Scientist: Which surface of the target, a CENP-V/GFA domain-containing protein from Gammaproteobacteria, does this nanobody cover?

The target sequence: MKHTLETYKGSCLCKEISFEVHGFEQHIAHCHCSMCRKFHGSAYGTLAKVHELTWLSGKELLKEYVAPNGTTRTFCSHCGSSIGFRSKGCSLSEIELALALFDEDIPVQIDAHIFTDYKSNWDEITSALPQYQEGRKLPD

The starting nanobody: EVQLQASGGGLVQAGGSLRLSCAASRSIREFLSMGWYRQAPGKQRELVASIMSDGSPYYPDSVKGRFAISRDNAENTVYLQMNSLKPEDTAVYYCNTFNPNEPAFWGQGTQVTVSS

In silico complex, binder last:
């Protein structure tokens, strides 16, 4: 019988912060909003809601930026790696993690681009994935 | 702004059942997933069930097989059926919404107390 109770590990650039998760919620998008672009230093940010997050090391190095609207972005205080995002009222255990941090292949697929109204002009979306000018719209 | 109202908590004997409801002020079709969390005194809030817009559920091992999450799009409500309750299930239960990179909305908690 194939065992499906695997964990997936990730770490920041300096490796001092490390973690593991047991799974990912589906429907992960590339977010082109200006805050994601600035926080990730990139054309977009890609974060996922995860299941059963455990911090294996370096939790004390996590540092937070709280935006005026109460959203919190978390990064490594040593190396600057963008770690995650949480909305107002969510605790650290409910953080969305940056997919770029995982040190192994993970069982996810990106299925959309969101907030494309805020995309940088120097980046071109060439995939056939659905694009949403704002947040994802779900069918009725 | 979305308002969520969690209800259905109470006092129940070990081995008993409760059904929690989370009624939303807007269509729940707008959210990629909705979830139930619980927090016992002195502990971190933890996920106990989530359900995707397509109906796919997730449960951590601590409740798998005992809890069932479901959704009713017509009533804009998500339910948590809790069976075979144990004293360690005693907590305040909260529901929320999730969309990637967007604000989550949280309901007020409903107390569940399981007596031995």
């Amino acid at each position: 019988m194939k065992h499906t109770l695997e964990t997936y590990k990730g770490s920041c650039l300096c490796k001092e912060i490390s973690f593991e998760v047991h799974g990912f919620e589906q429907h992960i998008a590339h977010c082109h909003c200006s805050m994601c672009r600035k926080f990730h230093g990139s054309a977009y940010g890609t974060l996922a809601k995860v299941h059963e997050l455990t911090w294996l090391s370096g939790k004390e190095l996590l540092k937070e930026y709280v935006a005026p609207n109460g959203t919190t972005r978390t990064f490594c205080s040593h190396c600057g790696s963008s770690i995650g995002f949480r909305s107002k009222g969510c605790s650290l255990s409910e953080i969305e993690l940056a997919l770029a941090l995982f040190d192994e292949d993970i069982p996810v697929q990106i299925d959309a681009h969101i907030f494309t109204d805020y995309k940088s002009n120097w980046d071109e979306i060439t995939s056939a994935l659905p694009q949403y000018q704002e947040g994802r719209k779900l069918p009725d | 702004e979305v308002q969520l109202q969690a209800s259905g908590g109470g006092l129940v004997q070990a081995g008993g059942s409760l059904r929690l409801s989370c009624a939303a002020s807007r269509s729940i079709r707008e959210f990629l997933s909705m979830g139930w969390y619980r927090q016992a005194p002195g502990k971190q809030r933890e996920l106990v069930a989530s359900i995707m817009s397509d109906g796919s559920p997730y449960y951590p091992d601590s409740v798998k097989g005992r809890f069932a999450i479901s959704r009713d799009n017509a009533e804009n409500t998500v339910y948590l059926q809790m069976n075979s309750l144990k004293p360690e299930d005693t907590a305040v239960y909260y529901c929320n919404t999730f969309n990637p990179n967007e604000p989550a909305f949280w309901g007020q908690g409903t107390q569940v107390t399981v007596s031995s």

Colleague: Mostly loops, including those around target His27, Lys49, Gly89 and Leu138, plus strand residue Glu96. The binder uses all three CDR loops and part of its framework. Structures and binding outcomes here are all computed, not measured. Numbering runs sequentially along each chain, without an antibody scheme.

Scientist: Does the nanobody bind better with Ser33Leu?

Colleague: No, it is predicted to bind far worse. In CDR1, Ser33 hydrogen-bonds to target Glu25. The mutant has no reliable pose, so its contacts are unknown, but leucine cannot donate that bond and may crowd the carboxylate. The starting sequence remains the working design.

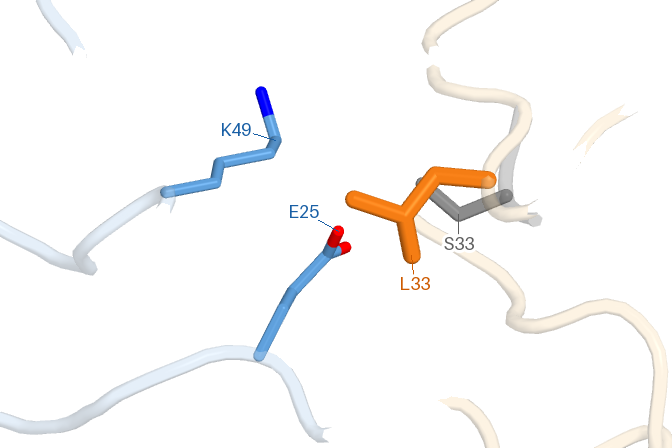
Ser33Leu is overlaid on the working design's pose, with the old side chain gray, the new one orange, and target Glu25 and Lys49 blue. Only one of the repeated predictions is pictured each time, with dashes for its possible hydrogen bonds; the text goes by what most predictions agree on, which may be fewer bonds.

Scientist: I only have budget for mutants that improve binding. Does Met52Lys qualify?

Colleague: It doesn't; predicted binding falls sharply. Met52 in CDR2 lies against target Glu25, Gln26 and His27, and with lysine the complex becomes uncertain. A positive charge near Glu25 looks attractive, but stripping water from it may cost more than any pairing repays.

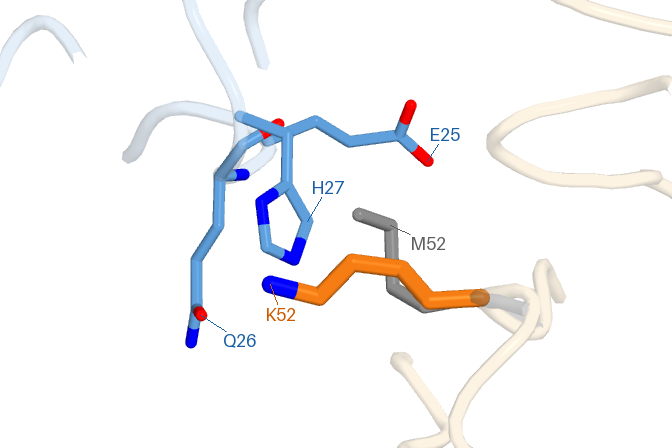
Met52Lys is overlaid on the working design's pose beside target Glu25, Gln26 and His27.

Scientist: Rate Phe31Leu together with Tyr58Pro.

Colleague: Very harmful, the prediction says, with no dependable placement. Phe31 in CDR1 only grazes target Leu138, whereas Tyr58 in CDR2 rests on target His51 and hydrogen-bonds to Glu52. Proline lacks both aromatic ring and hydroxyl and constrains the backbone, though either mutation could be responsible.

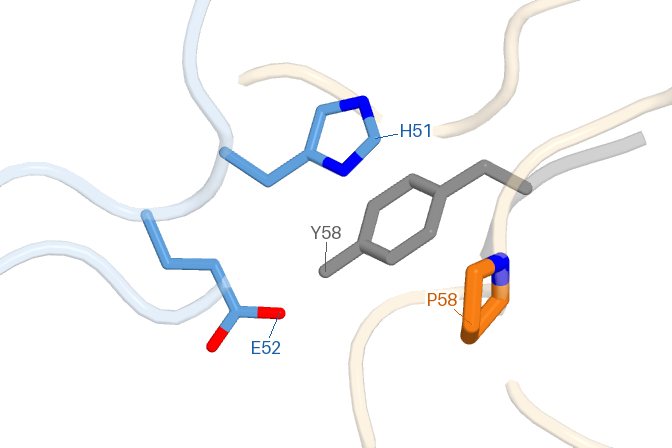
Tyr58Pro is overlaid on the working design's pose near target His51 and Glu52.

Scientist: Judge Ser50Tyr with Phe98Trp: does binding drop?

Colleague: Yes, modelled binding drops steeply. Ser50 in CDR2 hydrogen-bonds to target Glu25, and Phe98 in CDR3 sits against target Lys49 and Glu96. Both replacements are larger, so crowding is plausible, but there is no trustworthy structure to show it.

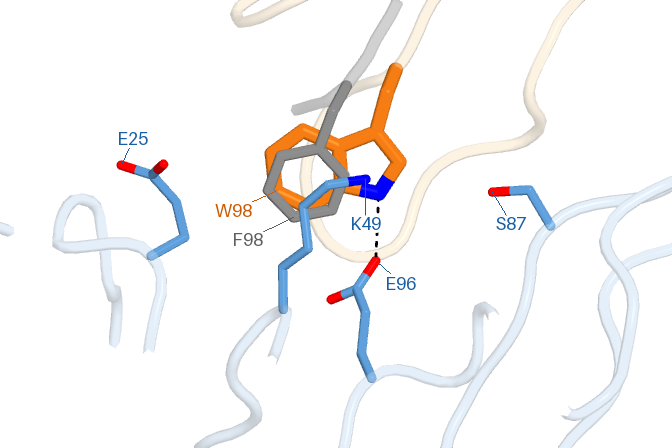
Phe98Trp is shown with target Glu25, Lys49, Ser87 and Glu96.

Scientist: Is binding better with Leu32Glu?

Colleague: No, it is computed to be much worse. Leu32 in CDR1 leans on target His27, and the mutant finds no convincing fit. Glutamate replaces a nonpolar contact with a charge, which nearby target Glu25 may also repel.

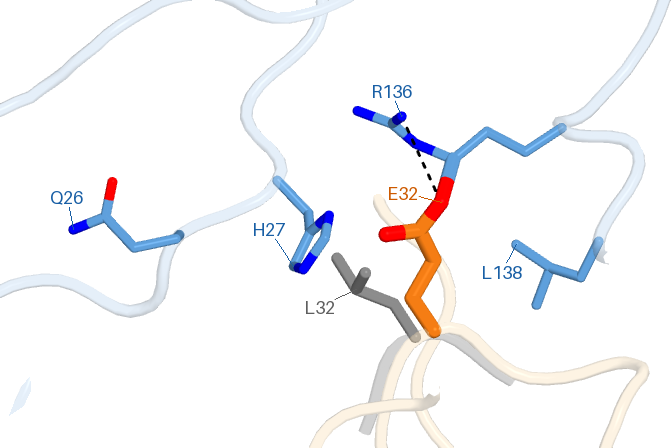
Leu32Glu appears beside target Gln26, His27, Arg136 and Leu138.

Scientist: Does Leu32Asn with Ser33Tyr earn a place in my budget?

Colleague: It doesn't; expected binding goes far down, and the pose is unresolved. Asparagine makes the contact with target His27 polar, while tyrosine carries its hydroxyl much farther out than the serine that bonds to target Glu25. Either could disturb CDR1's fit.

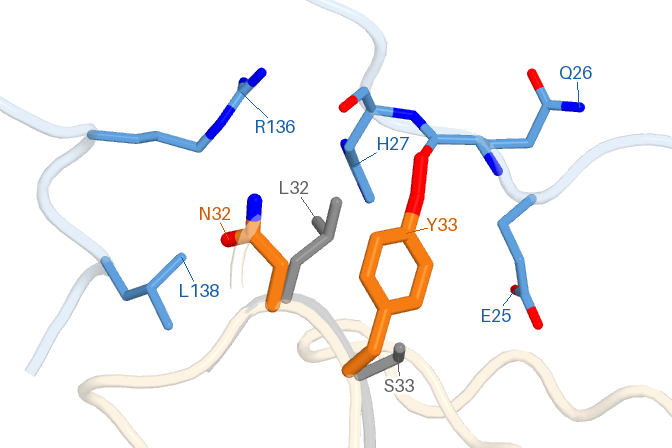
Leu32Asn and Ser33Tyr are drawn with target Glu25, Gln26, His27, Arg136 and Leu138.

Scientist: How would you rate Phe31Thr?

Colleague: Most likely very harmful, as the model cannot place this mutant reliably. Phe31 only brushes target Leu138, so the contacts don't explain the loss. The ring might help shape CDR1.

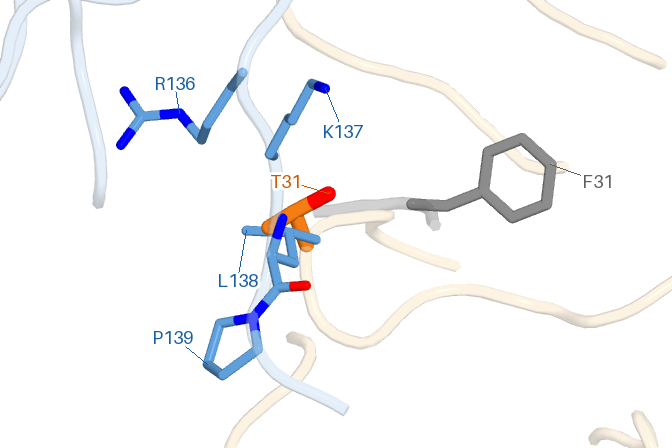
Phe31Thr is overlaid on the working design's pose near target Arg136, Lys137, Leu138 and Pro139.

Scientist: Does binding drop with Leu32Phe?

Colleague: Yes, a large drop is predicted, with no clear binding geometry. Phenylalanine is nonpolar like leucine, but larger and flat. Taken with the glutamate result, this suggests that the spot against target His27 selects for shape as well as hydrophobicity.

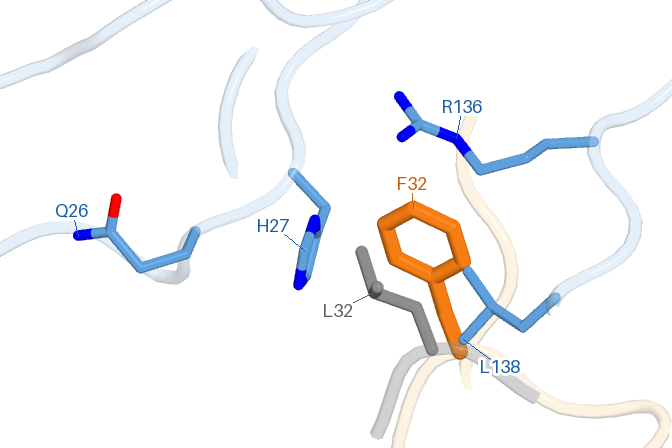
Leu32Phe is shown among target Gln26, His27, Arg136 and Leu138.

Scientist: Does the nanobody bind better with Phe31Leu and Leu32Ile?

Colleague: No, far worse in the prediction, which leaves the new contacts undetermined. Isoleucine branches closer to the backbone and may meet target His27 differently, while binder position 31 again loses its ring near target Leu138. Their effects can't be separated.

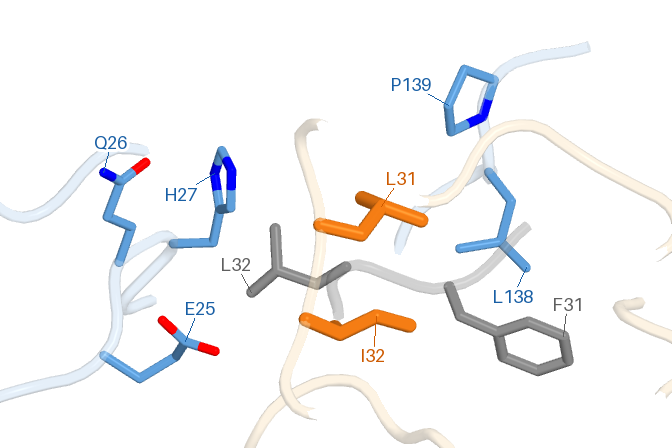
Phe31Leu and Leu32Ile appear with target Glu25, Gln26, His27, Leu138 and Pro139.

Scientist: Does Asn101Gln with Glu102Ser qualify for my budget?

Colleague: It qualifies; predicted binding goes up. In CDR3, Asn101 touches target Cys31 and hydrogen-bonds through its backbone to target Glu96. Glutamine, one carbon longer, keeps both contacts, reaches target Leu47 and Phe85, and adds a side-chain hydrogen bond to Glu96. Binder position 102 trades packing against target Phe115 for faint contact with Phe85 and Ser87. The added reach plausibly helps, but neither mutation is isolated. Both enter the working design.

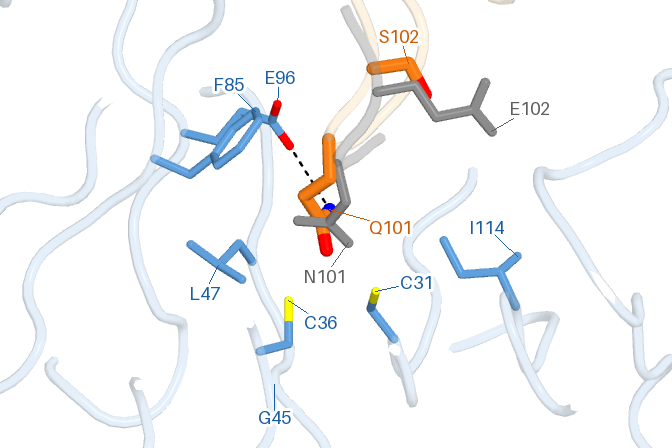
Asn101Gln and Glu102Ser are shown with target residues including Cys31, Leu47, Phe85 and Glu96.

Scientist: Rate Asn99Ser with Pro100His.

Colleague: Strongly harmful, by the prediction. In CDR3, Asn99 lightly touches target Glu96 and Leu138, and Pro100 skims target His27 and Glu96. Such slight contacts don't explain why the mutant lacks a credible pose; the loop's shape may change.

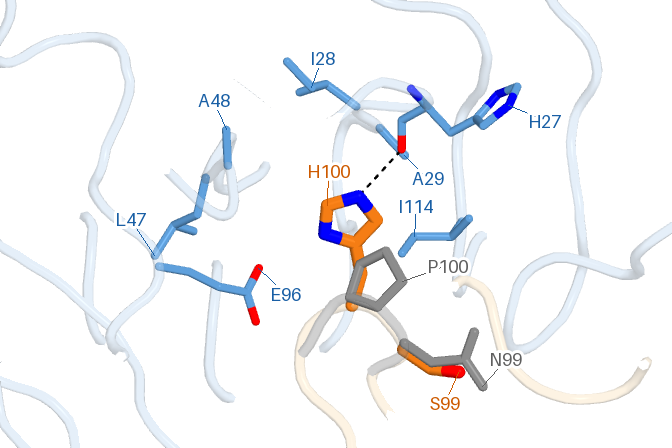
Asn99Ser and Pro100His are drawn with target residues including His27, Ile28, Ala29 and Glu96.

Scientist: Judge Pro100Asp: does binding drop?

Colleague: No, modelled binding climbs. Where proline hardly meets target His27 and Glu96, aspartate forms a salt bridge with target Arg136. Pairing opposite charges at an underused position probably explains the gain. Asp100 joins the working design.

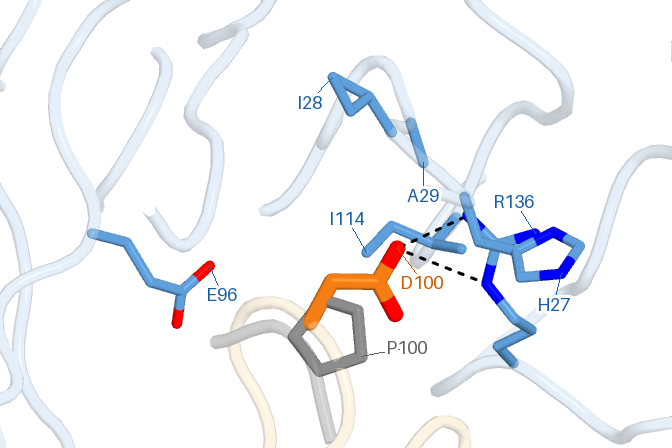
Pro100Asp appears with target residues including His27, Glu96 and Arg136.

Scientist: Is binding better with Ser53Tyr and Ser102Gly?

Colleague: Yes, it is predicted to be better. Ser53 in CDR2 scarcely reaches target Leu138, while tyrosine's broad ring lies against target His27, Leu138 and Pro139. Gly102 keeps faint contacts with target Phe85 and Ser87 but sheds those with Phe115 and Gly135. Elsewhere, binder Leu32 loses packing against target Arg136 and Leu138, and binder Ser50 loses its hydrogen bond to target Glu25. The new packing may outweigh those losses, though glycine's flexibility could contribute. Both mutations carry forward.

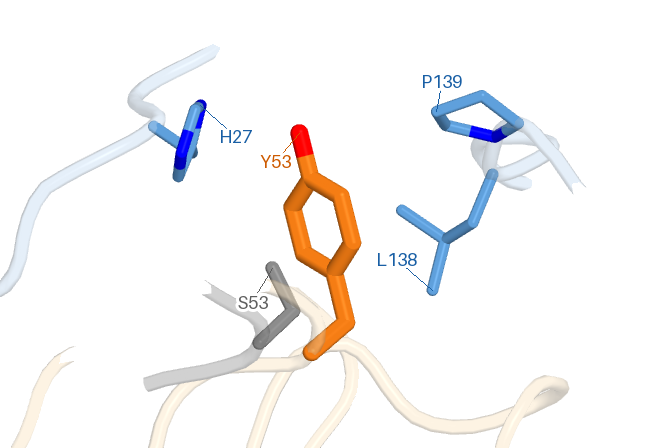
Ser53Tyr is shown beside target His27, Leu138 and Pro139.

Scientist: Is Arg29Leu with Asp100Leu worth my budget?

Colleague: It isn't; computed binding falls a long way. In CDR1, Arg29 grazes target Leu138 and Asp140, and its replacement rests against Asp140. Binder Leu100 meets target Ile28 and Ala29, but the salt bridge to Arg136 is gone. The added packing apparently cannot make up for removing these charged side chains.

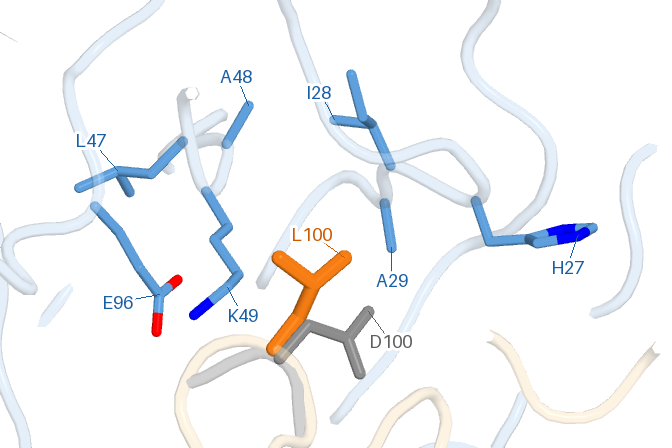
Asp100Leu is drawn with target residues including His27, Ile28 and Ala29.

Scientist: How do you rate Tyr53His with Phe98Lys?

Colleague: Very harmful, most likely, with no settled pose in the prediction. Histidine offers a smaller, more polar ring to target His27, Leu138 and Pro139. Lysine might pair with target Glu96, but it removes aromatic packing and brings a like charge near target Lys49. Either mutation could account for the loss.

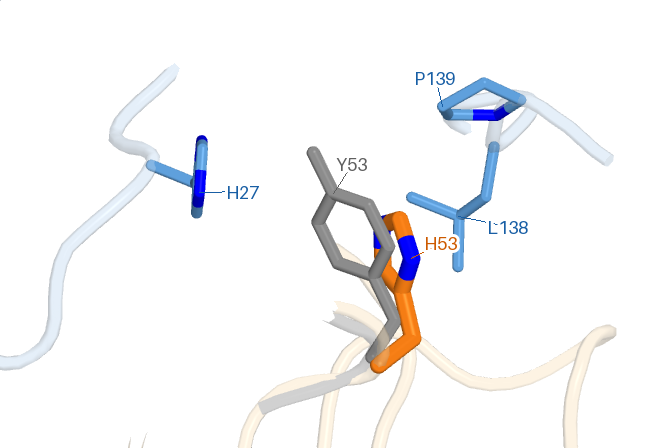
Tyr53His is overlaid on the working design's pose beside target His27, Leu138 and Pro139.

Scientist: Does binding drop with Phe98Thr?

Colleague: Yes, it is expected to drop. Phenylalanine lies across target Lys49 and Glu96, whereas threonine only just reaches Lys49. It is probably too short to fill that space, so the working design keeps Phe98.

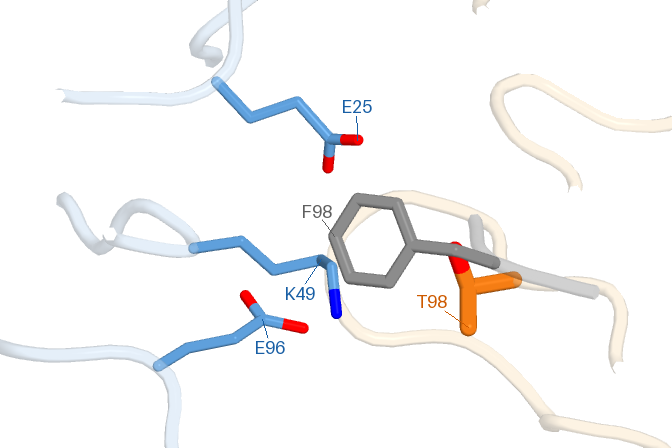
Phe98Thr appears with target Glu25, Lys49 and Glu96.

Scientist: Which design is best overall?

Colleague: The one carrying Ser53Tyr, Pro100Asp, Asn101Gln and Glu102Gly, the last by way of serine. It is predicted to bind far better than the starting nanobody, with a confidently modelled interface.

Its sequence: EVQLQASGGGLVQAGGSLRLSCAASRSIREFLSMGWYRQAPGKQRELVASIMYDGSPYYPDSVKGRFAISRDNAENTVYLQMNSLKPEDTAVYYCNTFNDQGPAFWGQGTQVTVSS

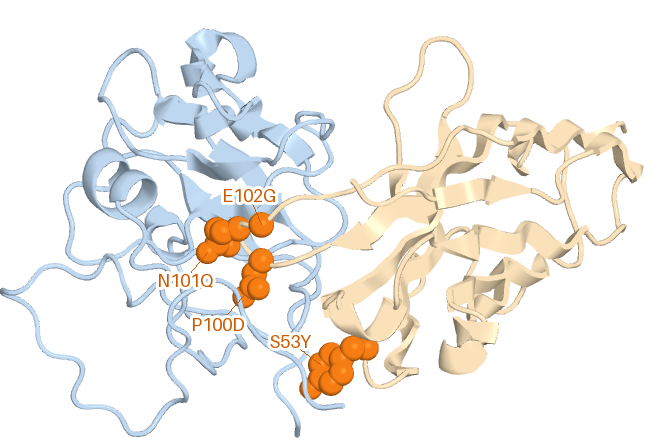
The whole final complex shows the target in pale blue and the binder in pale orange, with side chains that differ from the start as orange spheres.

Scientist: So what does this target want from a binder?

Colleague: In CDR3, the predictions favor phenylalanine at 98 against target Lys49 and Glu96, aspartate at 100 for target Arg136, and glutamine at 101 reaching target Cys31, Leu47, Phe85 and Glu96. In CDR2, they favor tyrosine at 53 against target His27, Leu138 and Pro139. The gains with Gln101 and Tyr53 each come alongside a smaller residue at binder position 102, so the credit is shared.

They also favor keeping the binder's nonpolar Leu32 and Met52 against target His27, and its small, polar Ser33 bonded to target Glu25. Binder Tyr58 retains its contacts with target His51 and Glu52. Framework residues carry part of the modelled interface too, though no mutant tests them: Tyr37 hydrogen-bonds to target Lys49, Arg45 forms a salt bridge with target Glu94, and Trp106 covers target Gly89, Cys90 and Glu94.

On the binder, the predictions argue against replacing Phe31 or Leu32, adding bulk at 33, putting lysine at 52, or shrinking 98. They also disfavor exchanging the charges at 29 and 100 together for leucines, even though both leucines find new contacts.